Tuning a nanobody against a Bacteroidota RNA-binding protein

Our target is an RNA-binding protein from Bacteroidota, possibly a single domain of it: MYYYVLSDSVIVTMNILVSNLSANIIADDLVTLFSVYGSVSFAAIVRDKKSGRSKGRAFLEMPHDAQGEQAILALNHSLLDGMEMLVQEIIYKPGEFNN

Our starting binder is this nanobody, numbered sequentially along the chain: QVQLQESGGGLVQAGGSLTLSCAVSGLTLSTYSMGWFRQAPGKEREFVAAINRSDGSTYYTDSVKGRFTISRDNAKNTVFLQMNSLKPEDTAVYYCAATWANSIALLPFEDIYKYWGQGTQVTVSS

Modelled complex:
Amino acid sequence: MYYYVLSDSVIVTMNILVSNLSANIIADDLVTLFSVYGSVSFAAIVRDKKSGRSKGRAFLEMPHDAQGEQAILALNHSLLDGMEMLVQEIIYKPGEFNN
Amino acid sequence: QVQLQESGGGLVQAGGSLTLSCAVSGLTLSTYSMGWFRQAPGKEREFVAAINRSDGSTYYTDSVKGRFTISRDNAKNTVFLQMNSLKPEDTAVYYCAATWANSIALLPFEDIYKYWGQGTQVTVSS
Repeated sequence: MYYYVLSDSVIVTMNILVSNLSANIIADDLVTLFSVYGSVSFAAIVRDKKSGRSKGRAFLEMPHDAQGEQAILALNHSLLDGMEMLVQEIIYKPGEFNN
Repeated sequence: QVQLQESGGGLVQAGGSLTLSCAVSGLTLSTYSMGWFRQAPGKEREFVAAINRSDGSTYYTDSVKGRFTISRDNAKNTVFLQMNSLKPEDTAVYYCAATWANSIALLPFEDIYKYWGQGTQVTVSS
């Protein structure tokens, strides 16, 4: 997709990894924050299955990749609850991803 | 109260077939993406197959591609995993799971699935 284009004629879902999150951040905080830049269709905090504690990472889907690009540009390396939040696009790999 | 209940597991000889079912209650199946995961003894749980909520597109881990088929019947609120040409390395406990995520980039990642079944054992003998 990134090579292909008339920039205003192609819309694809942006998949986003957020990392270095304070343990106090919940999914709704991220939905509120990212919704400034556009539609958020999914958000989830990665939690340890036994303890339920946050692992400091989250996944989001934004249905319009241009809005997701603006969110990444604005929010990457920004402070959230006293910690520098890292925001990056997830590159698709079937059956595997590396973040 | 959401419940996912797997069935159809058992003992089968290599080369055989099984169909797993995942009966879902407490949610409307058509609004969720569904996945199958499996865990062999001594190994981490791994992604097997998923079907997304938006258009029913399907995704498979490489080791099962061409042999396994995920499908759903929204009227019966049931997800299926048809397993053909079974091999001993397919021996595992199989779990179904549900998520609101839609994208192929996320569906293989077990951490985004909110609801899980109890698992059903599949044993493939040589």

Every structure and every verdict on binding here comes from computation, with no experimental measurement behind it.

We begin with T99I, in the binder's CDR3 loop, and it ranks worse than the start. Thr99 only grazes the target's Phe42, and with isoleucine the binder has no reliable predicted placement. So faint a contact does little to explain the loss.

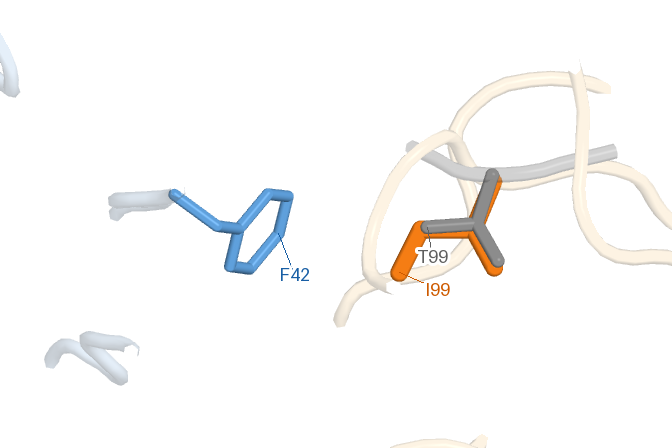
T99I beside the target's Phe42, with the old side chain in gray, the new in orange and target residues in blue. Throughout, dashed lines are the polar contacts of just the one model drawn; the text counts only contacts that most of the models share.

Next comes A101L, also in CDR3, which ranks far worse. Ala101 rests against Phe42, on one of the target's strands, and leucine leaves the complex without a convincing pose. There may be room for little more than a methyl group.

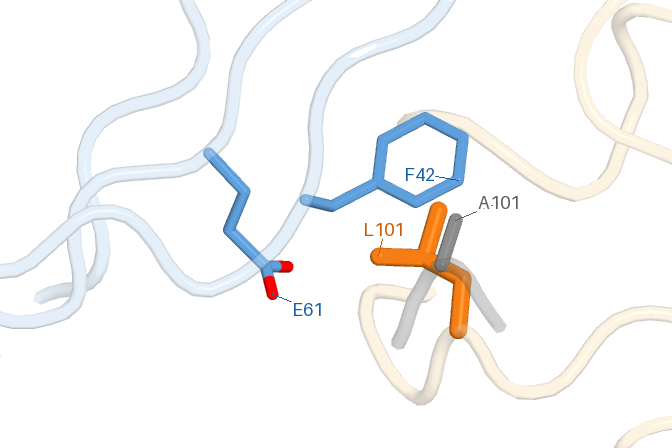
A101L with the target's Phe42 and Glu61.

Further along the loop we try A105I, and the design ranks better. Alanine touches only the target's Asn15, while isoleucine keeps that contact and reaches Ile90 and Tyr92 in a target loop. The longer side chain probably covers nonpolar surface that alanine leaves open. This becomes the current lead.

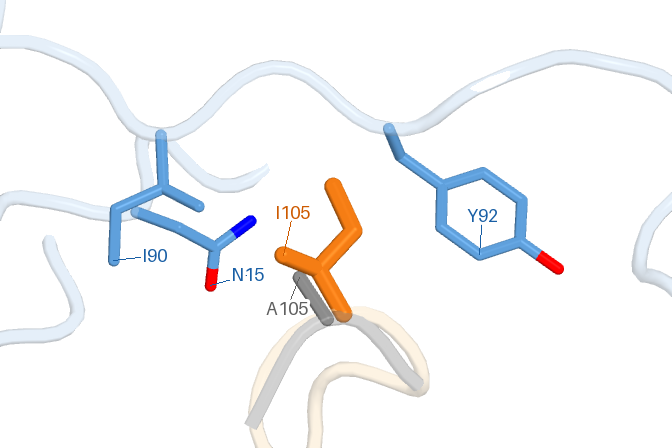
A105I with the target's Asn15, Ile90 and Tyr92.

Round four pairs T58N in CDR2 with S103L in CDR3, and ranks far worse than the current lead. No dependable pose emerges. Thr58 has no consistent contact with the target, whereas Ser103 hydrogen-bonds to the target's Asn15 and, through a backbone bond, to Glu61. Losing the serine hydroxyl is the likelier cause, though the two mutations are not separated.

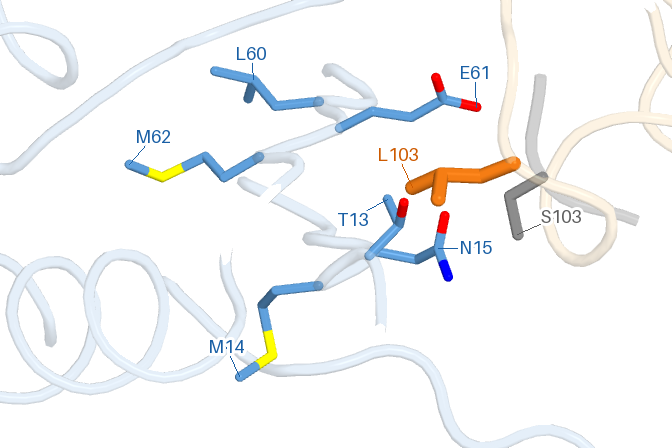
S103L, with the variant laid onto the earlier pose, near the target's Thr13, Asn15 and Glu61.

With E110D in CDR3, the ranking gets worse. Both acids form a salt bridge with the target's Lys49, and the binder's Phe109 even gains a contact with the target's Phe97. Aspartate's shorter reach might strain the pairing, but the contacts themselves show no reason for the drop.

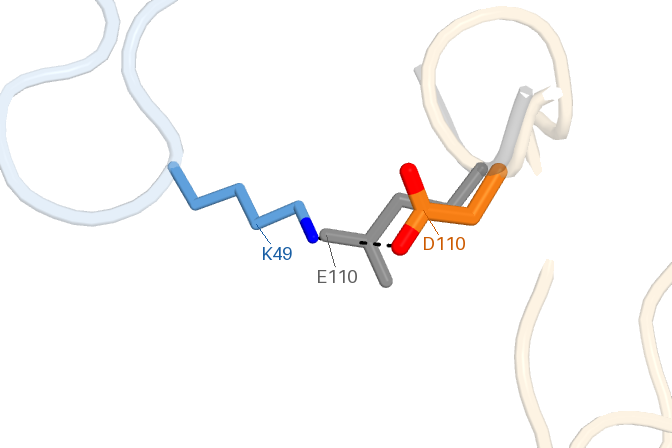
E110D with the target's Lys49.

Now we take A101G and N102G together, and they rank far worse. In the current lead, Ala101 meets the target's Phe42 and Asn102 makes a backbone hydrogen bond to its Glu61. With two glycines, the placement is uncertain. They remove side chains and probably loosen the loop, but we cannot apportion the blame.

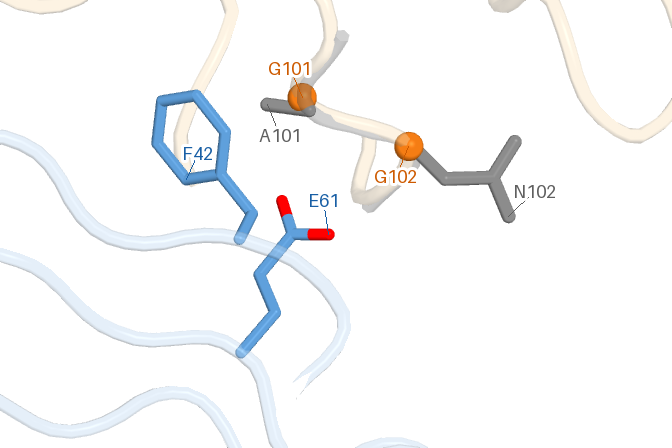
A101G and N102G with the target's Phe42 and Glu61.

We return to position 105 with I105D, which ranks far worse. Isoleucine lies against the target's Asn15, Ile90 and Tyr92, and aspartate yields no trustworthy pose. Burying a charge on that largely nonpolar patch would presumably be costly.

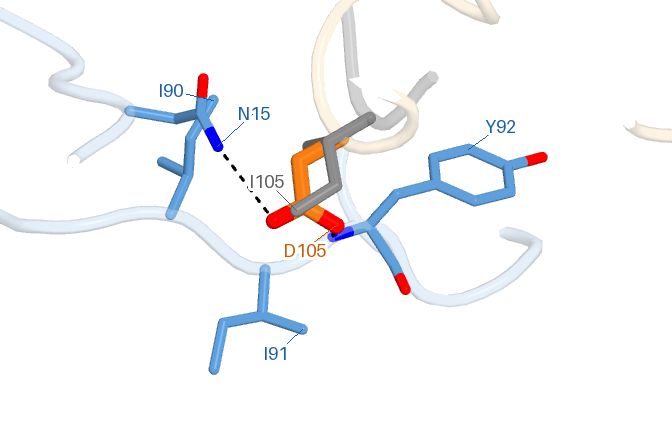
I105D with the target's Asn15, Ile90 and Tyr92.

At the same position, I105P ranks far worse too, again with no settled pose. Proline is nonpolar, but its ring restricts the backbone and is unlikely to span the three target residues that isoleucine touches. Shape seems to matter along with greasiness.

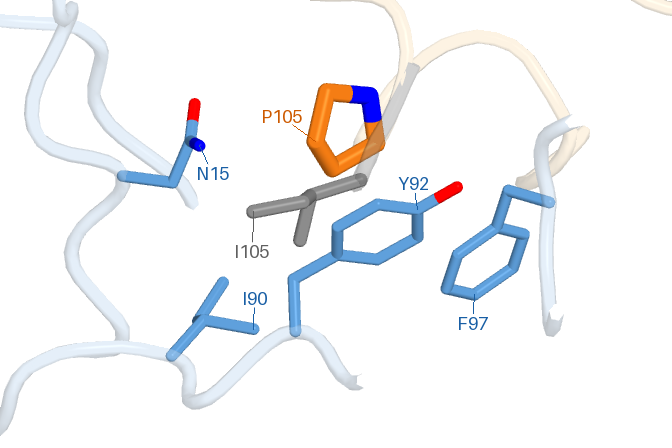
I105P with the target's Asn15, Ile90, Tyr92 and Phe97.

Round nine combines A101V and I105L, and the result ranks far worse. The model can no longer place the binder with confidence. Valine adds bulk against the target's Phe42, while leucine moves the branch point of the side chain facing Ile90 and Tyr92. Crowding at 101 would fit round two, but leucine at 105 is untested alone.

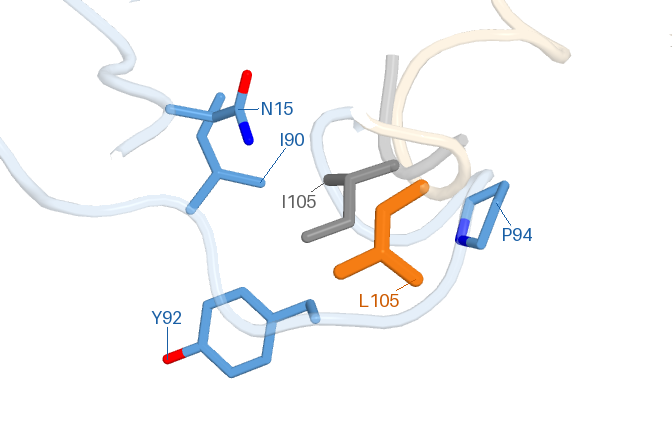
I105L with the target's Asn15, Ile90, Tyr92 and Pro94.

On its own, N102L ranks worse. The backbone hydrogen bond to the target's Glu61 survives, so the contacts leave this unexplained. Perhaps asparagine supports the loop's shape, or simply sits more comfortably beside an acid.

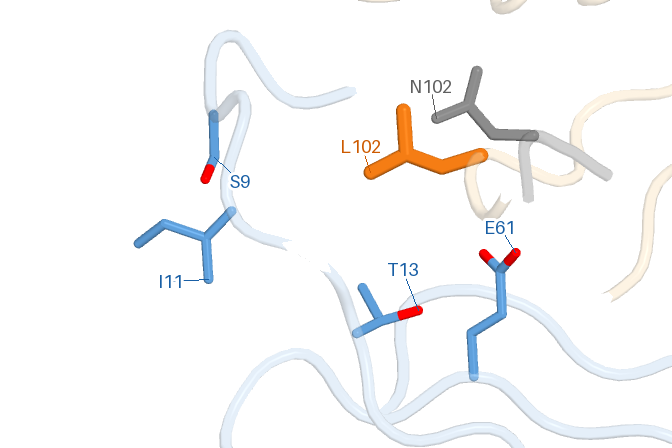
N102L with the target's Ile11, Thr13 and Glu61.

We move to D111N with I112Y, late in CDR3, and this pair ranks far worse. Asp111 leans on the target's Val46, and Ile112 fits against its Phe42 and Phe59. The variant has no credible pose. Tyrosine may be too large for that aromatic surface, though the lost charge at 111 could also matter.

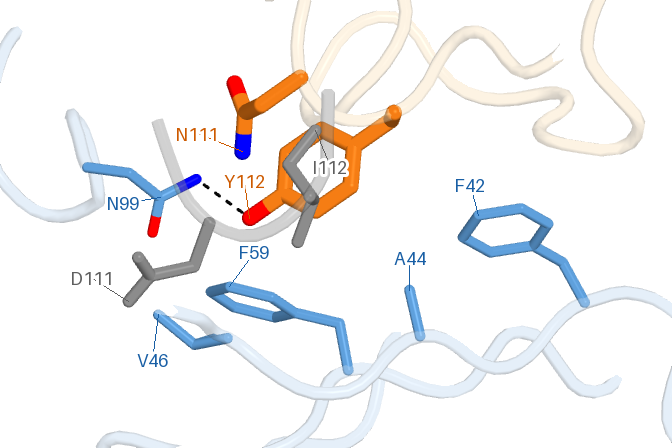
D111N and I112Y with the target's Phe42, Val46 and Phe59.

Next is L106Q, and the design ranks far worse. Leu106 sits at the heart of the interface, touching Asn15, Phe42, Phe59 and Glu61 on the target's strands. With glutamine, the predicted arrangement becomes unreliable. A polar amide is probably a poor partner for two phenylalanine rings.

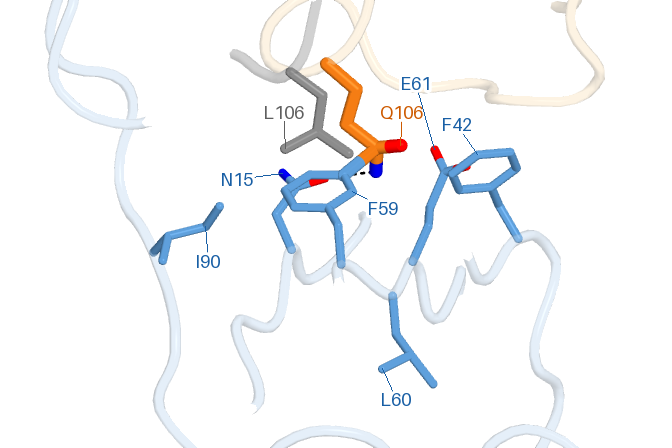
L106Q with the target's Asn15, Phe42, Phe59 and Glu61.

Then we try S103Y, which ranks far worse and gives no clear pose. Tyrosine has a hydroxyl, but carries it at the far end of a large ring. It likely cannot reproduce serine's close hydrogen bond to the target's Asn15.

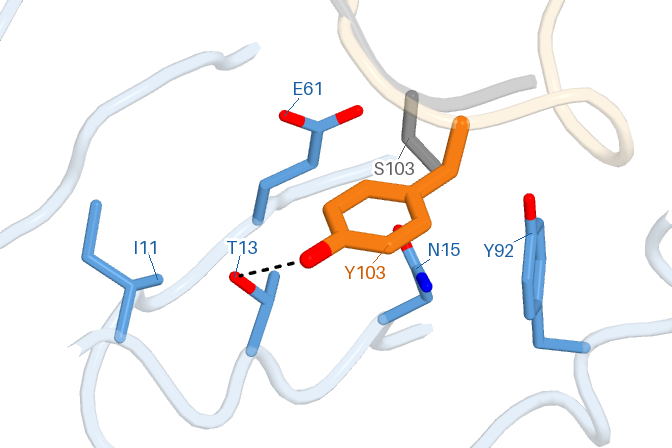
S103Y with the target's Thr13, Asn15, Glu61 and Tyr92.

Over in the binder's CDR2, Y59F ranks about the same. Tyrosine touches the target's Tyr92, Glu96 and Phe97, while phenylalanine holds no lasting contact. The pose shifts, and the binder's Pro108 picks up Phe97. Either the tyrosine contacts are worth little or the new one compensates. We keep the current lead.

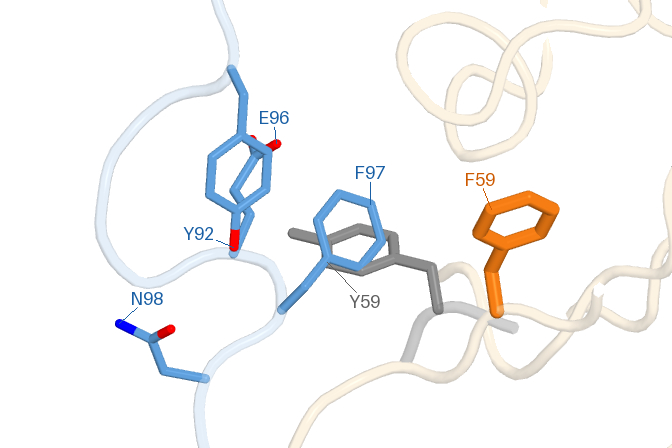
The binder's Y59F with the target's Tyr92, Glu96 and Phe97.

Back in CDR3, P108F ranks better. Proline makes no persistent contact in the current lead, but phenylalanine lies against Lys93 and Pro94 in the target's loop. A proline ring and a lysine's carbon chain both offer good surfaces for an aromatic group. The pose also moves: Ser103 gains a hydrogen bond to the target's Glu61, Phe109 reaches its Ile90, and Glu110 loses the salt bridge to its Lys49. The benefit may therefore extend beyond the new ring. We carry P108F forward.

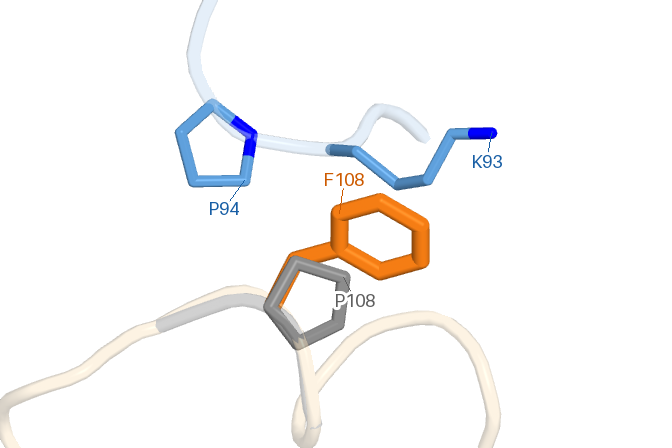
P108F with the target's Lys93 and Pro94, the old binder laid onto the new pose.

Round sixteen brings W100L and F109Y, and together they rank better. Leu100 covers the target's Phe42, as tryptophan does. Tyr109 keeps phenylalanine's contacts with the target's Phe59, Ile90 and Pro94, adds Lys93, and hydrogen-bonds to the backbone of Tyr92. That bond is an attractive explanation, but neither mutation is tested alone. Both join the current lead.

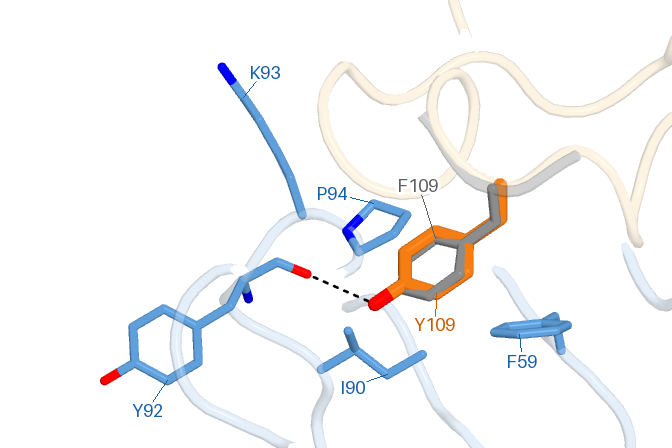
F109Y with the target's Phe59, Ile90, Tyr92, Lys93 and Pro94.

We now make S103A, and it ranks far worse. Alanine keeps the backbone hydrogen bond to the target's Glu61 and nestles against that residue and Thr13, but serine's other hydrogen bonds, to Asn15 and Glu61, disappear. Since only the hydroxyl is removed, this is our clearest evidence that the position needs more than a small size.

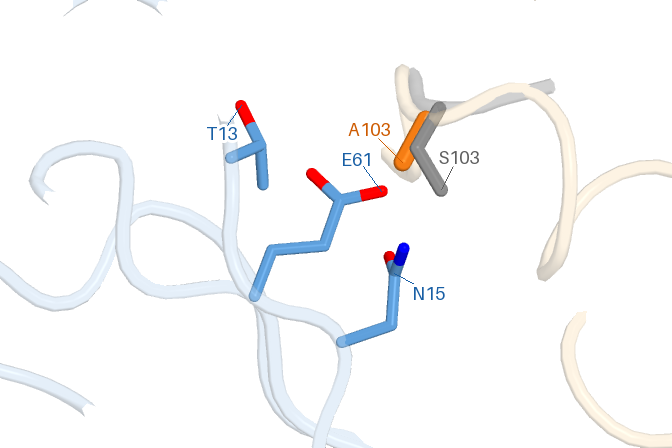
S103A with the target's Thr13, Asn15 and Glu61.

The combination of I105V and D111P ranks far worse, and its pose is in doubt. Valine shortens the side chain that reaches the target's Ile90 and Tyr92, while proline removes a charge and constrains the backbone beside its Val46. Even alanine at 105 allows a pose in the starting design, so I suspect the proline, without being able to isolate it.

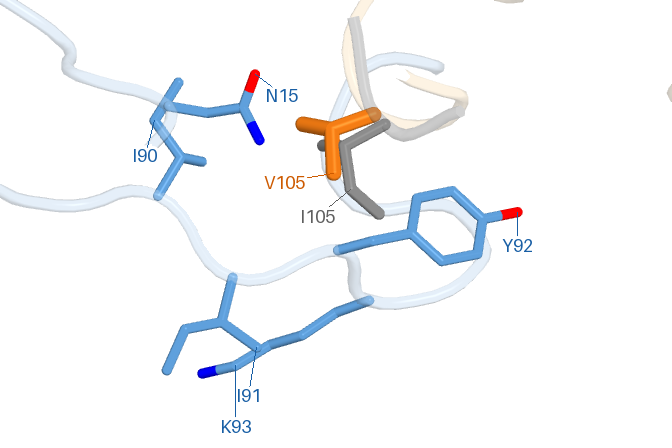
I105V with the target's Asn15, Ile90, Tyr92 and Lys93.

Our best design is therefore the one from round sixteen, carrying W100L, A105I, P108F and F109Y. It ranks far better than the start, with a confidently predicted interface. Here is its sequence: QVQLQESGGGLVQAGGSLTLSCAVSGLTLSTYSMGWFRQAPGKEREFVAAINRSDGSTYYTDSVKGRFTISRDNAKNTVFLQMNSLKPEDTAVYYCAATLANSIILLFYEDIYKYWGQGTQVTVSS

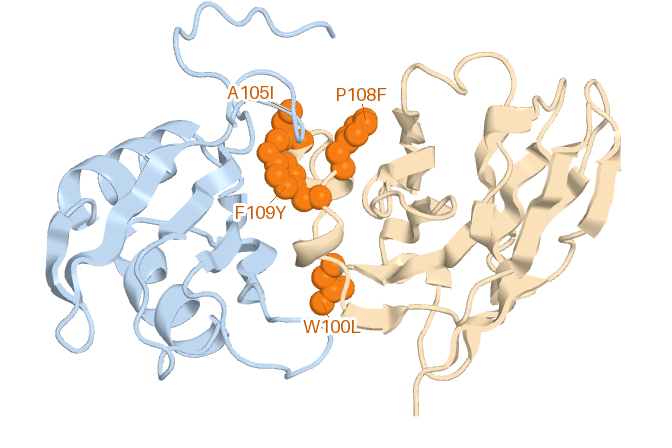
The final complex, with the target in pale blue, the binder in pale orange and the side chains that differ from the start as orange spheres.

So what does this target want? The predictions favor a CDR3 that covers the target's Phe42 and Phe59 with well-fitted nonpolar side chains: leucine or possibly tryptophan at 100, a small alanine at 101, leucine at 106 and isoleucine at 112. Beside that patch, they favor serine at 103, hydrogen-bonded to the target's Asn15 and Glu61, and asparagine at 102 with its backbone bond to Glu61.

The gains in predicted binding all bring new contacts with the target's loop from Ile90 to Pro94. There the binder does best with isoleucine at 105, phenylalanine at 108 and tyrosine at 109, the last tested only alongside Leu100. At the edge, the predictions favor keeping Asp111 against the target's Val46, and glutamate over aspartate at 110. Its salt bridge to the target's Lys49 is back in the best design, although the binder's framework Arg45 still puts a like charge near that lysine.

The predictions argue against bulk at 101, any tested replacement for Ser103, isoleucine at 99, aspartate or proline at 105, and glutamine at 106. Paired glycines at 101 and 102 fare poorly as well. In these models, the place to add surface is against the target's loop, while the snug fit over its strands is best preserved.